The binder covers a mostly helical surface of the regulatory protein GemA from Chloroflexota, where aromatic and aliphatic side chains lie among charged ones, with loops at the edges. The binder is a nanobody of 113 residues. Every structure and every effect on binding described here comes from computation, and none has been measured.

Target sequence: MQNTPIQKEIAEQDYQAGFTRVMWFAKQARRRGWKLSDRQLVHEIIQRERAARIREKSSLPMIGAEVRSAAWNHGQADALRTLLRAQRENTKKGL

Starting nanobody: QVQLVESGGGLVQPGRSLRLSCAASGYSIMMDTMAWYRQAPGKQRELVASIDPFGSTNYADSVKGRFTISRDNGKNTVYLQMNSLKPEDTAVYYCNVKDFGYWGQGTQVTVSS

The predicted pose of the binder on its target:
């Protein structure tokens, strides 16, 4: 990956957009009275990490739908980890 | 390898049914609003149906009561059940993440006698 100042800024924007989308989704789910289980959160983290590795190693142009960058996927994975940690802490406290 | 692949189109007689599938690979659809669009020859692409991450649906007036969008996040797939097909439903059908601008090849649906 190129590390020019512009490319770093784009990656940071993608990361934050990915993170924010997950936090938005979690807020909407809680307003409807439900949340992803710990198992679902772990599954989604794994999927985003796999997608990020594919993006980082691919030299092929995207075909079809919008390309989601490695940074976007890392942002989503980190937000999901934040949710998982918070859920586990709430479970301990609720005991 | 990140792709949405539409399938299930074909040639059918009026009044028959088809079920379209949209399988996503290398990308999870769980948190996205997914949509089906269609484009007939010489016409603008139009929204047919959408389904948000929580199961809320919208339909074009022309398909209400005949088409049903659904999703299976476990299979990373979106469906369009098309009943009571009419010649006016003839088009190429595309699935997409709502508000993203890139389109694949789609799947052809042709309704004629």
């Amino acid at each position: 990956m190129q590390n020019t100042p512009i490319q770093k800024e784009i990656a940071e924007q993608d990361y934050q957009a990915g993170f924010t989308r997950v936090m938005w989704f979690a807020k909407q789910a809680r307003r409807r009275g439900w949340k992803l289980s710990d198992r679902q959160l772990v599954h989604e983290i794994i999927q985003r990490e796999r997608a990020a590795r594919i993006r980082e190693k691919s030299s092929l142009p995207m075909i079809g739908a919008e390309v989601r960058s490695a940074a976007w996927n890392h942002g989503q994975a980190d937000a999901l980890r934040t949710l998982l940690r918070a859920q586990r802490e709430n479970t301990k406290k609720g005991l | 390898q990140v792709q949405l692949v539409e399938s299930g189109g074909g040639l059918v007689q009026p009044g028959r049914s088809l079920r379209l599938s949209c399988a996503a690979s290398g990308y999870s659809i769980m948190m996205d609003t997914m949509a089906w669009y269609r484009q007939a020859p010489g016409k603008q692409r139009e929204l047919v149906a959408s389904i948000d991450p929580f199961g809320s649906t919208n339909y074009a007036d022309s398909v209400k009561g005949r088409f049903t969008i659904s999703r299976d996040n476990g299979k990373n797939t979106v469906y369009l059940q098309m009943n009571s097909l009419k010649p006016e439903d003839t088009a190429v059908y595309y699935c997409n993440v709502k508000d993203f601008g890139y389109w694949g090849q789609g799947t052809q649906v042709t309704v004629s006698s």

Residues are numbered sequentially along each chain, without an antibody numbering scheme. At the start, the binder's CDR1 meets the target through S28, M30 and M31. In CDR2, P53 and F54 rest against target F25, and in CDR3, F100 lies against target R68. Each mutant is made from the best design so far, called the template, and compared with it. Edited residues always belong to the binder.

What does D32->S do in CDR1, where the aspartate only grazes target R21? Predicted affinity decreases. The binder shifts its pose, and the serine just brushes target R48. With arginines nearby, the lost negative charge may matter more than the light contact suggests.

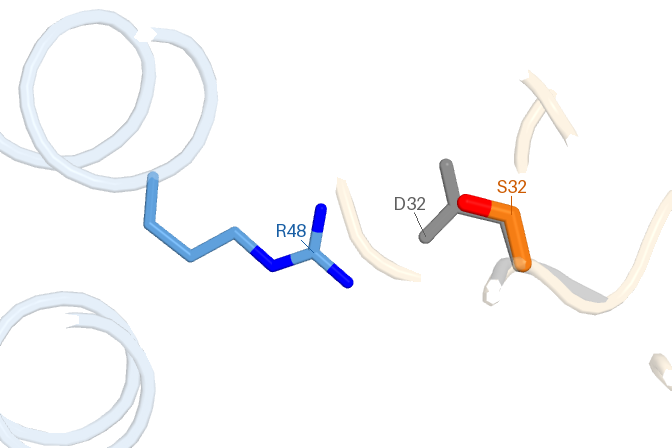
D32->S beside target R48, with the old binder laid onto the new pose; in all close-ups the old side chain is gray, the new one orange and the target's residues blue. In every panel, a dashed line is a polar contact in that particular model; the text follows the consensus of the predictions, so the two can differ.

How does Y102->D fare in CDR3, at a tyrosine that lightly touches target E66? The mutant ranks about level with the template, which stays. The aspartate makes the same faint contact, while binder F100 moves from target R68 to V67. Position 102 seems too peripheral for even an acid near an acid to matter.

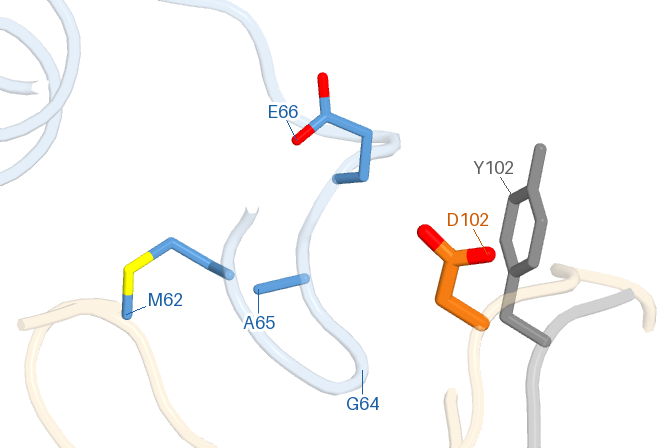
Y102->D with target M62, G64, A65 and E66.

What about D32->N, which turns the carboxylate near target R21 into an amide? This mutant is expected to be a weaker binder. It has no reliable placement on the target, so its contacts cannot be read. Asparagine keeps roughly the shape of aspartate, which points to charge as the useful property.

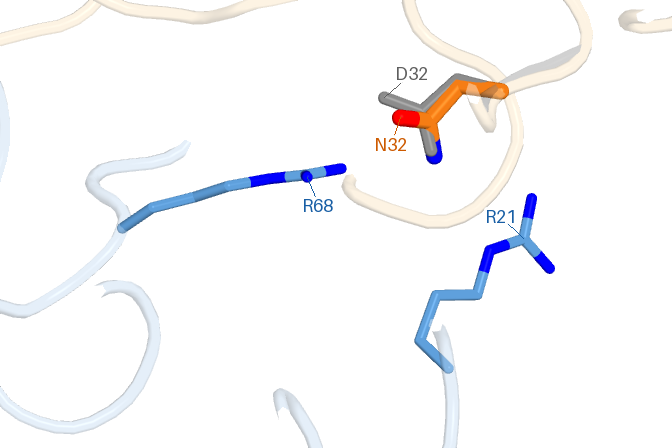
D32->N laid onto the template's pose, with target R21 and R68.

What follows from F54->E in CDR2, whose ring nestles among target F25, Q28, A29, R32 and W34? Predicted affinity falls sharply, and the complex has no dependable arrangement. Glutamate could in principle pair with R32, but the patch is largely nonpolar, and burying a charge there is probably costly.

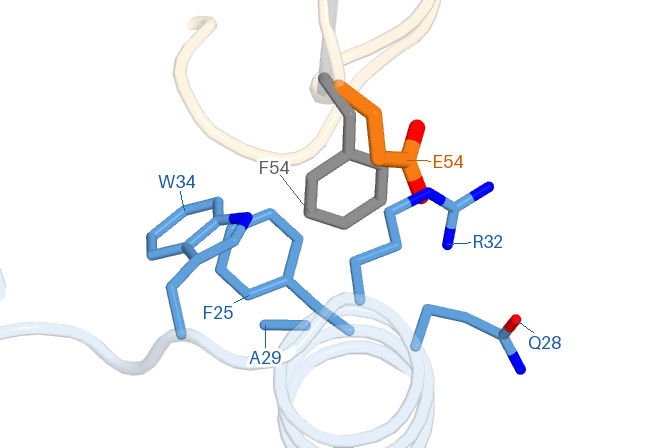
F54->E laid onto the template's pose, with target F25, Q28, A29, R32 and W34.

What if F54->P and Y102->R come together, replacing that ring and the tyrosine beside target E66? The mutant ranks far lower. Its position on the target is uncertain. Proline offers little reach and constrains the loop backbone, making it the likelier cause, though the two edits are not separated.

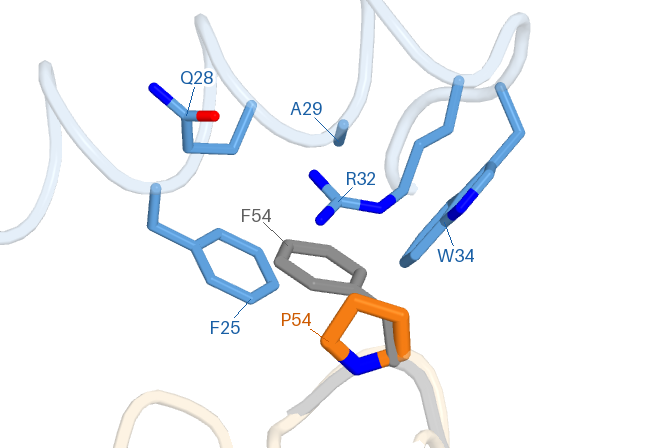
F54->P laid onto the template's pose, with target F25, Q28, A29, R32 and W34.

And how do F54->V and Y102->N compare, at the same well-surrounded ring and lightly touching tyrosine? Predicted affinity is essentially unchanged, and the template is kept. Valine holds on to target Q28 and R32 without reaching F25, A29 or W34, and the asparagine skims V67. In this pairing, at least, a smaller nonpolar side chain can stand in for the ring.

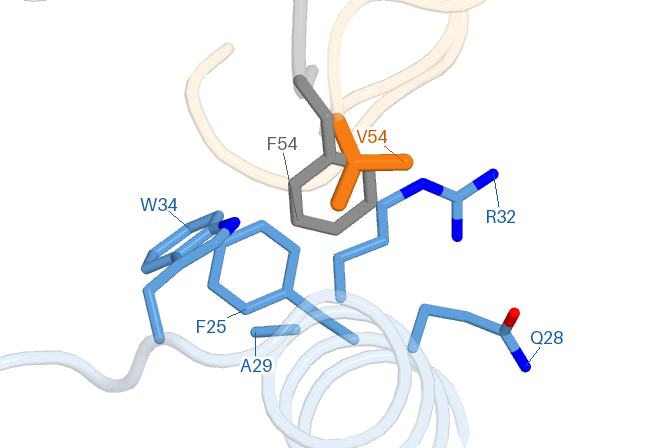
F54->V with target F25, Q28, A29, R32 and W34.

What comes of M30->K in CDR1, where methionine lies against target L36 and E44? Predicted affinity drops, and no trustworthy pose emerges. Lysine might seem a natural partner for E44, but the site probably prefers an uncharged chain next to the leucine.

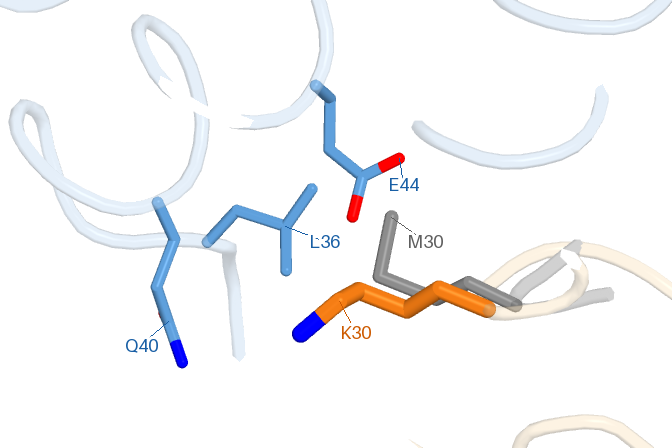
M30->K with target L36, Q40 and E44.

Next door, M31 contacts target V22 and F25 and forms a backbone hydrogen bond with R21, so what does M31->A do? The mutant ranks lower and cannot be placed with confidence. Alanine keeps the backbone groups, so the likely loss is the side chain's nonpolar bulk.

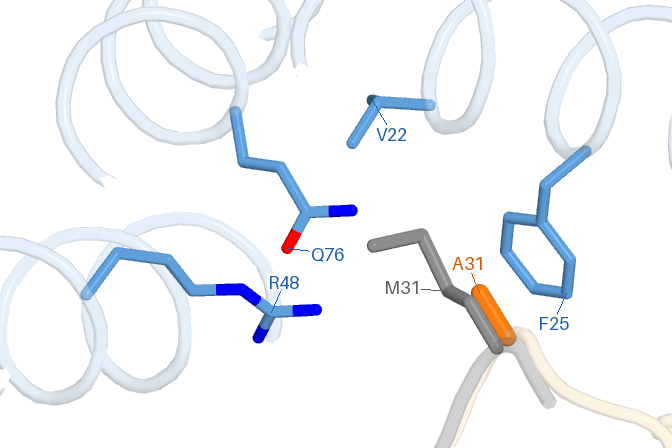
M31->A with target V22, F25, R48 and Q76.

How do Y27->V and D32->I work out in CDR1, where the tyrosine has no lasting target contact and the aspartate grazes R21? A weaker binder is expected. The pose is too uncertain to interpret. The result fits the other losses of charge at position 32, but the valine may share responsibility.

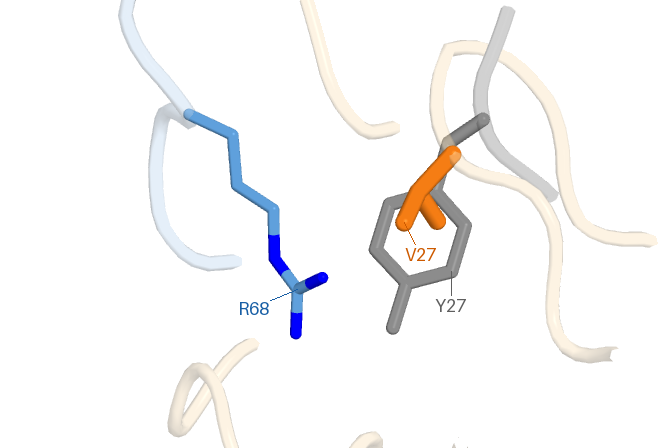
Y27->V laid onto the template's pose, with target R68.

What is the effect of F54->W with F100->M, changing the rings that meet the target's F25 patch and its R68? Predicted affinity decreases. Tryptophan touches target W24, F25, Q28 and R32 but gives up A29 and W34, while methionine stays against R68. The larger ring may fit less well, although either edit could be the cause.

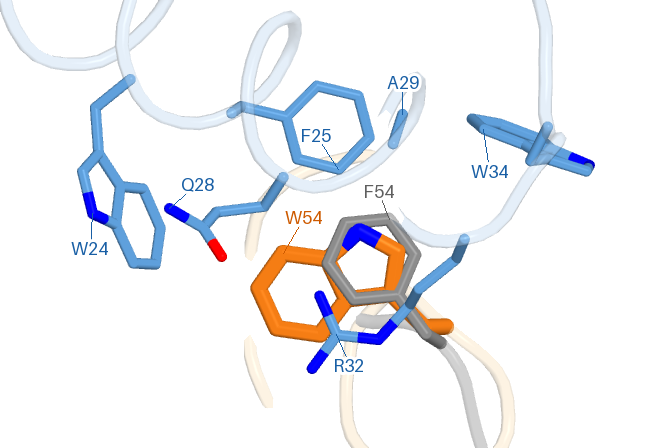
F54->W with target W24, F25, Q28, A29, R32 and W34.

What does M31->F make of the methionine's place against target V22 and F25? The mutant ranks about the same and is not carried forward. The ring keeps both neighbors and reaches target R48 and Q76, but the backbone hydrogen bond with R21 is gone. The site seems to accept another large nonpolar residue, with gains and losses perhaps cancelling.

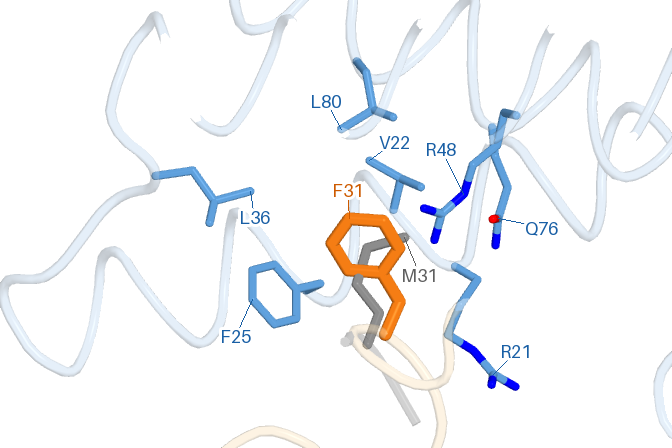
M31->F with target R21, V22, F25, L36, R48, Q76 and L80.

What happens with F100->K, where the ring lies along target R68? Predicted affinity falls. Lysine still runs alongside the arginine, but it brings its own positive charge close to it, and repulsion is the probable penalty.

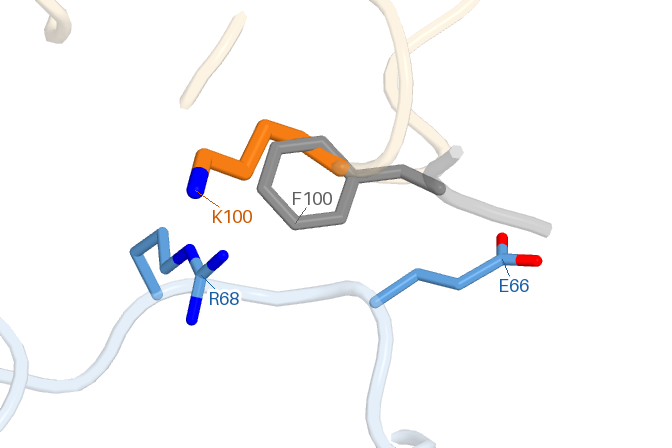
F100->K with target E66 and R68.

Does D52->E matter, at a CDR2 aspartate with no steady hold on the target? Predicted affinity increases, and this mutant becomes the template. The glutamate has no steady target contact either, so the contacts do not explain the gain. The longer side chain might influence how the loop presents P53 and F54, but that is conjecture.

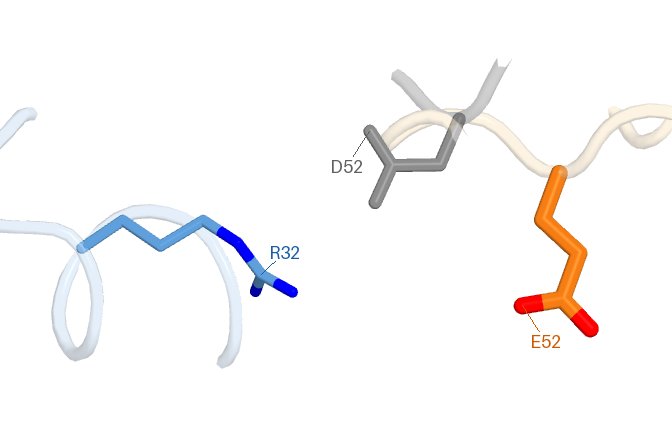
D52->E with target R32.

What results from M30->N, now that the methionine touches target F25 as well as L36 and E44? The mutant is expected to be a much weaker binder, and it lacks a well-defined pose. Asparagine is short and polar, whereas lysine is long and charged. Together they suggest that this position needs nonpolar character, and that length or neutrality alone is not enough.

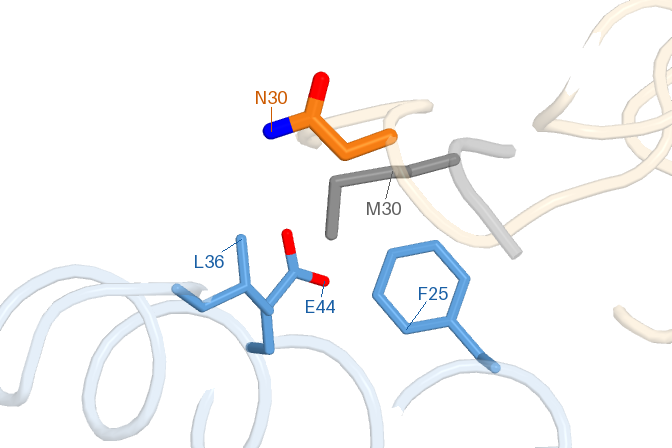
M30->N with target F25, L36 and E44.

In the current template, Y27 rests against target R48 and A51 and hydrogen-bonds to R48, so where does Y27->W lead? Predicted affinity rises steeply, and W27 joins E52 in the template. The pose shifts, with the tryptophan lying against target Q47 and binder F100 meeting R48. Binder S28 loses a backbone hydrogen bond with R48, and binder P53 leaves target W24. The broad indole may suit this helix face better, though the gain could come from the whole rearrangement.

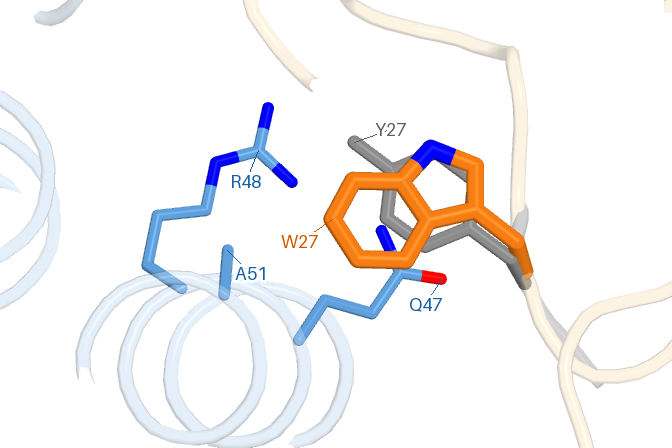
Y27->W with target Q47, R48 and A51, the old binder laid onto the new pose.

What do S28->T and F100->L do together, when the serine hydrogen-bonds to target E44 and, through the backbone, Q47, and the ring contacts R48, A51 and W72? The mutant ranks higher, and both edits are carried forward. Threonine keeps the bond with Q47 and trades E44 for target H43. Leucine only brushes target R48, A51, R55, V67, W72 and N73. Meanwhile binder W27 settles against R48, and binder P53 regains target W24. The smaller leucine may leave room for W27, or threonine may position CDR1 better, but neither edit is tested alone.

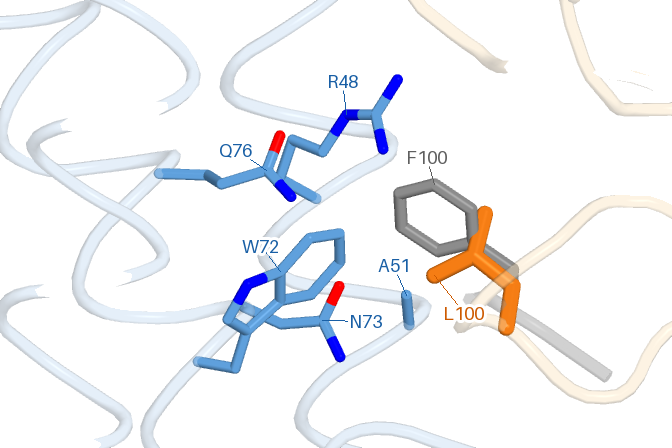
F100->L with target R48, A51, W72, N73 and Q76.

How does M31->R fare, with the methionine now enclosed by target V22, F25, E44 and L80 and its backbone still bonded to R21? Predicted affinity decreases greatly. Arginine forms a salt bridge with E44 and a hydrogen bond with target Q76, but it loses V22 and R21 and sits near the positive charge of R48. Elsewhere, binder L100 and W103 gain contacts with target R55 and M62, while binder G26 and P53 lose theirs with R50 and W24. The new polar bonds apparently cannot pay for putting a charge in a largely nonpolar pocket.

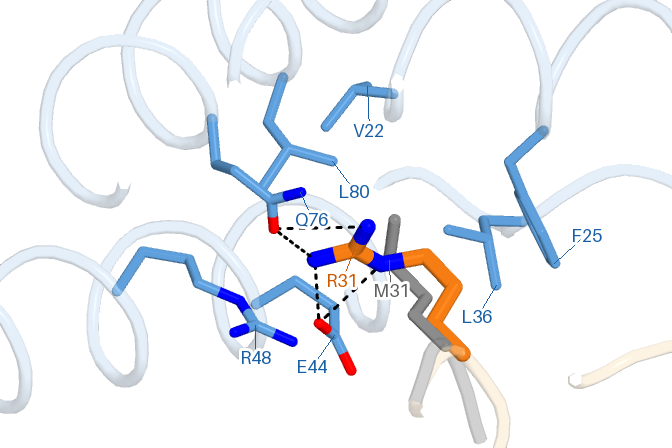
M31->R with target V22, F25, L36, E44, R48, Q76 and L80.

What does D32->N do in this template, where the aspartate forms a salt bridge with target R48? The mutant ranks far lower. Asparagine hydrogen-bonds to target E44 and R48, but the pose shifts. Binder W27 leaves R48 and A51 for E44, T28 meets target Q40, and G26 loses its backbone bond with target R50. Neutral hydrogen bonds seem a poor substitute for the charge pair, which may hold CDR1 in register.

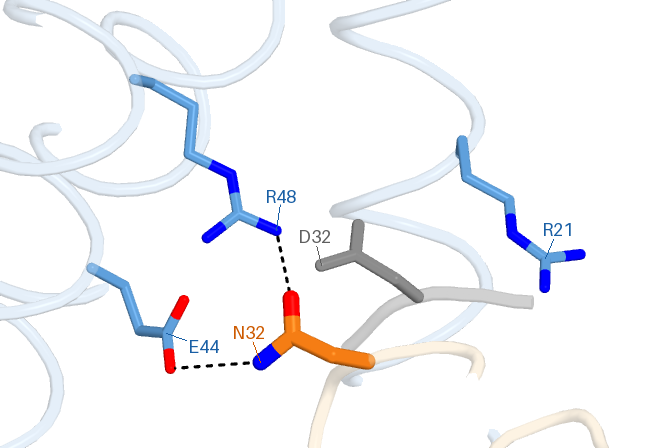
D32->N with target R21, E44 and R48.

And what of F54->W on its own, with the phenylalanine surrounded by target W24, F25, Q28, A29, R32 and W34? A much weaker binder is expected. Tryptophan keeps these neighbors except W24, yet the binder moves. Its T28, M30 and M31 pick up target H43, Q40 and L36, while G26, W27 and M31 lose R50, A51 and V22, respectively. The larger ring probably fits only by displacing CDR1.

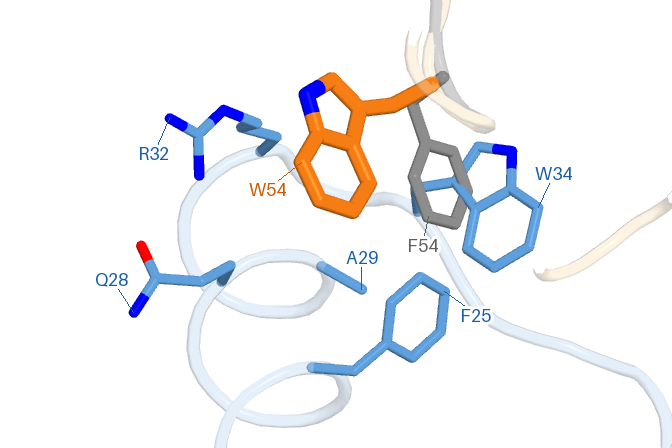
F54->W with target F25, Q28, A29, R32 and W34, the old binder laid onto the new pose.

The best design overall carries Y27->W, S28->T, D52->E and F100->L. It ranks far higher than the starting nanobody, and its interface is predicted with confidence.

Final nanobody: QVQLVESGGGLVQPGRSLRLSCAASGWTIMMDTMAWYRQAPGKQRELVASIEPFGSTNYADSVKGRFTISRDNGKNTVYLQMNSLKPEDTAVYYCNVKDLGYWGQGTQVTVSS

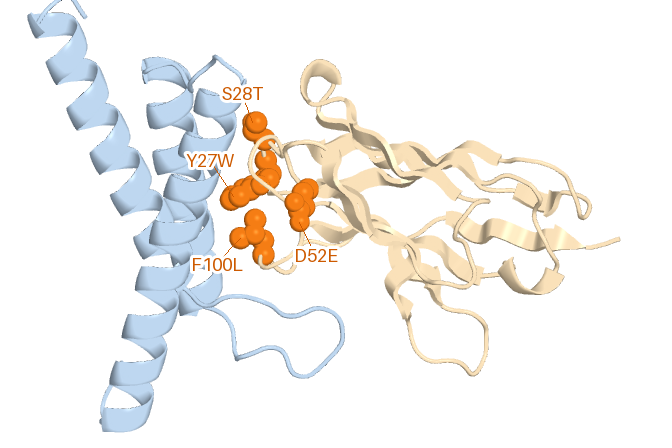
The whole final complex, with the target pale blue, the binder pale orange and the side chains that differ from the start as orange spheres.

The predictions favor a binder that fills the nonpolar surface around target F25. Position 31 wants a large nonpolar side chain, methionine or phenylalanine, against V22 and F25, and position 30 does best with methionine beside L36. At position 54, next to P53, they favor keeping phenylalanine, although valine is tolerated in one paired mutant on the starting template.

Along the helix bearing target R48, the predictions favor tryptophan at 27, against Q47, R48 and A51, and a negative charge at 32 to pair with R48. Threonine at 28, bonded to target H43 and Q47, is favored together with leucine at 100, and glutamate at 52 helps for reasons that remain unclear. The modelled interface also has binder G26 bonded to target R50, D99 forming a salt bridge with R68 and lying against W72, and framework W103 touching A65, though none of these positions is edited. Position 102 appears permissive.

The predictions argue against lysine or asparagine at 30, alanine or arginine at 31, loss of the charge at 32, glutamate, tryptophan and probably proline at 54, and lysine at 100. On this surface, a nearby opposite charge does not by itself justify making a nonpolar binder residue a charged one.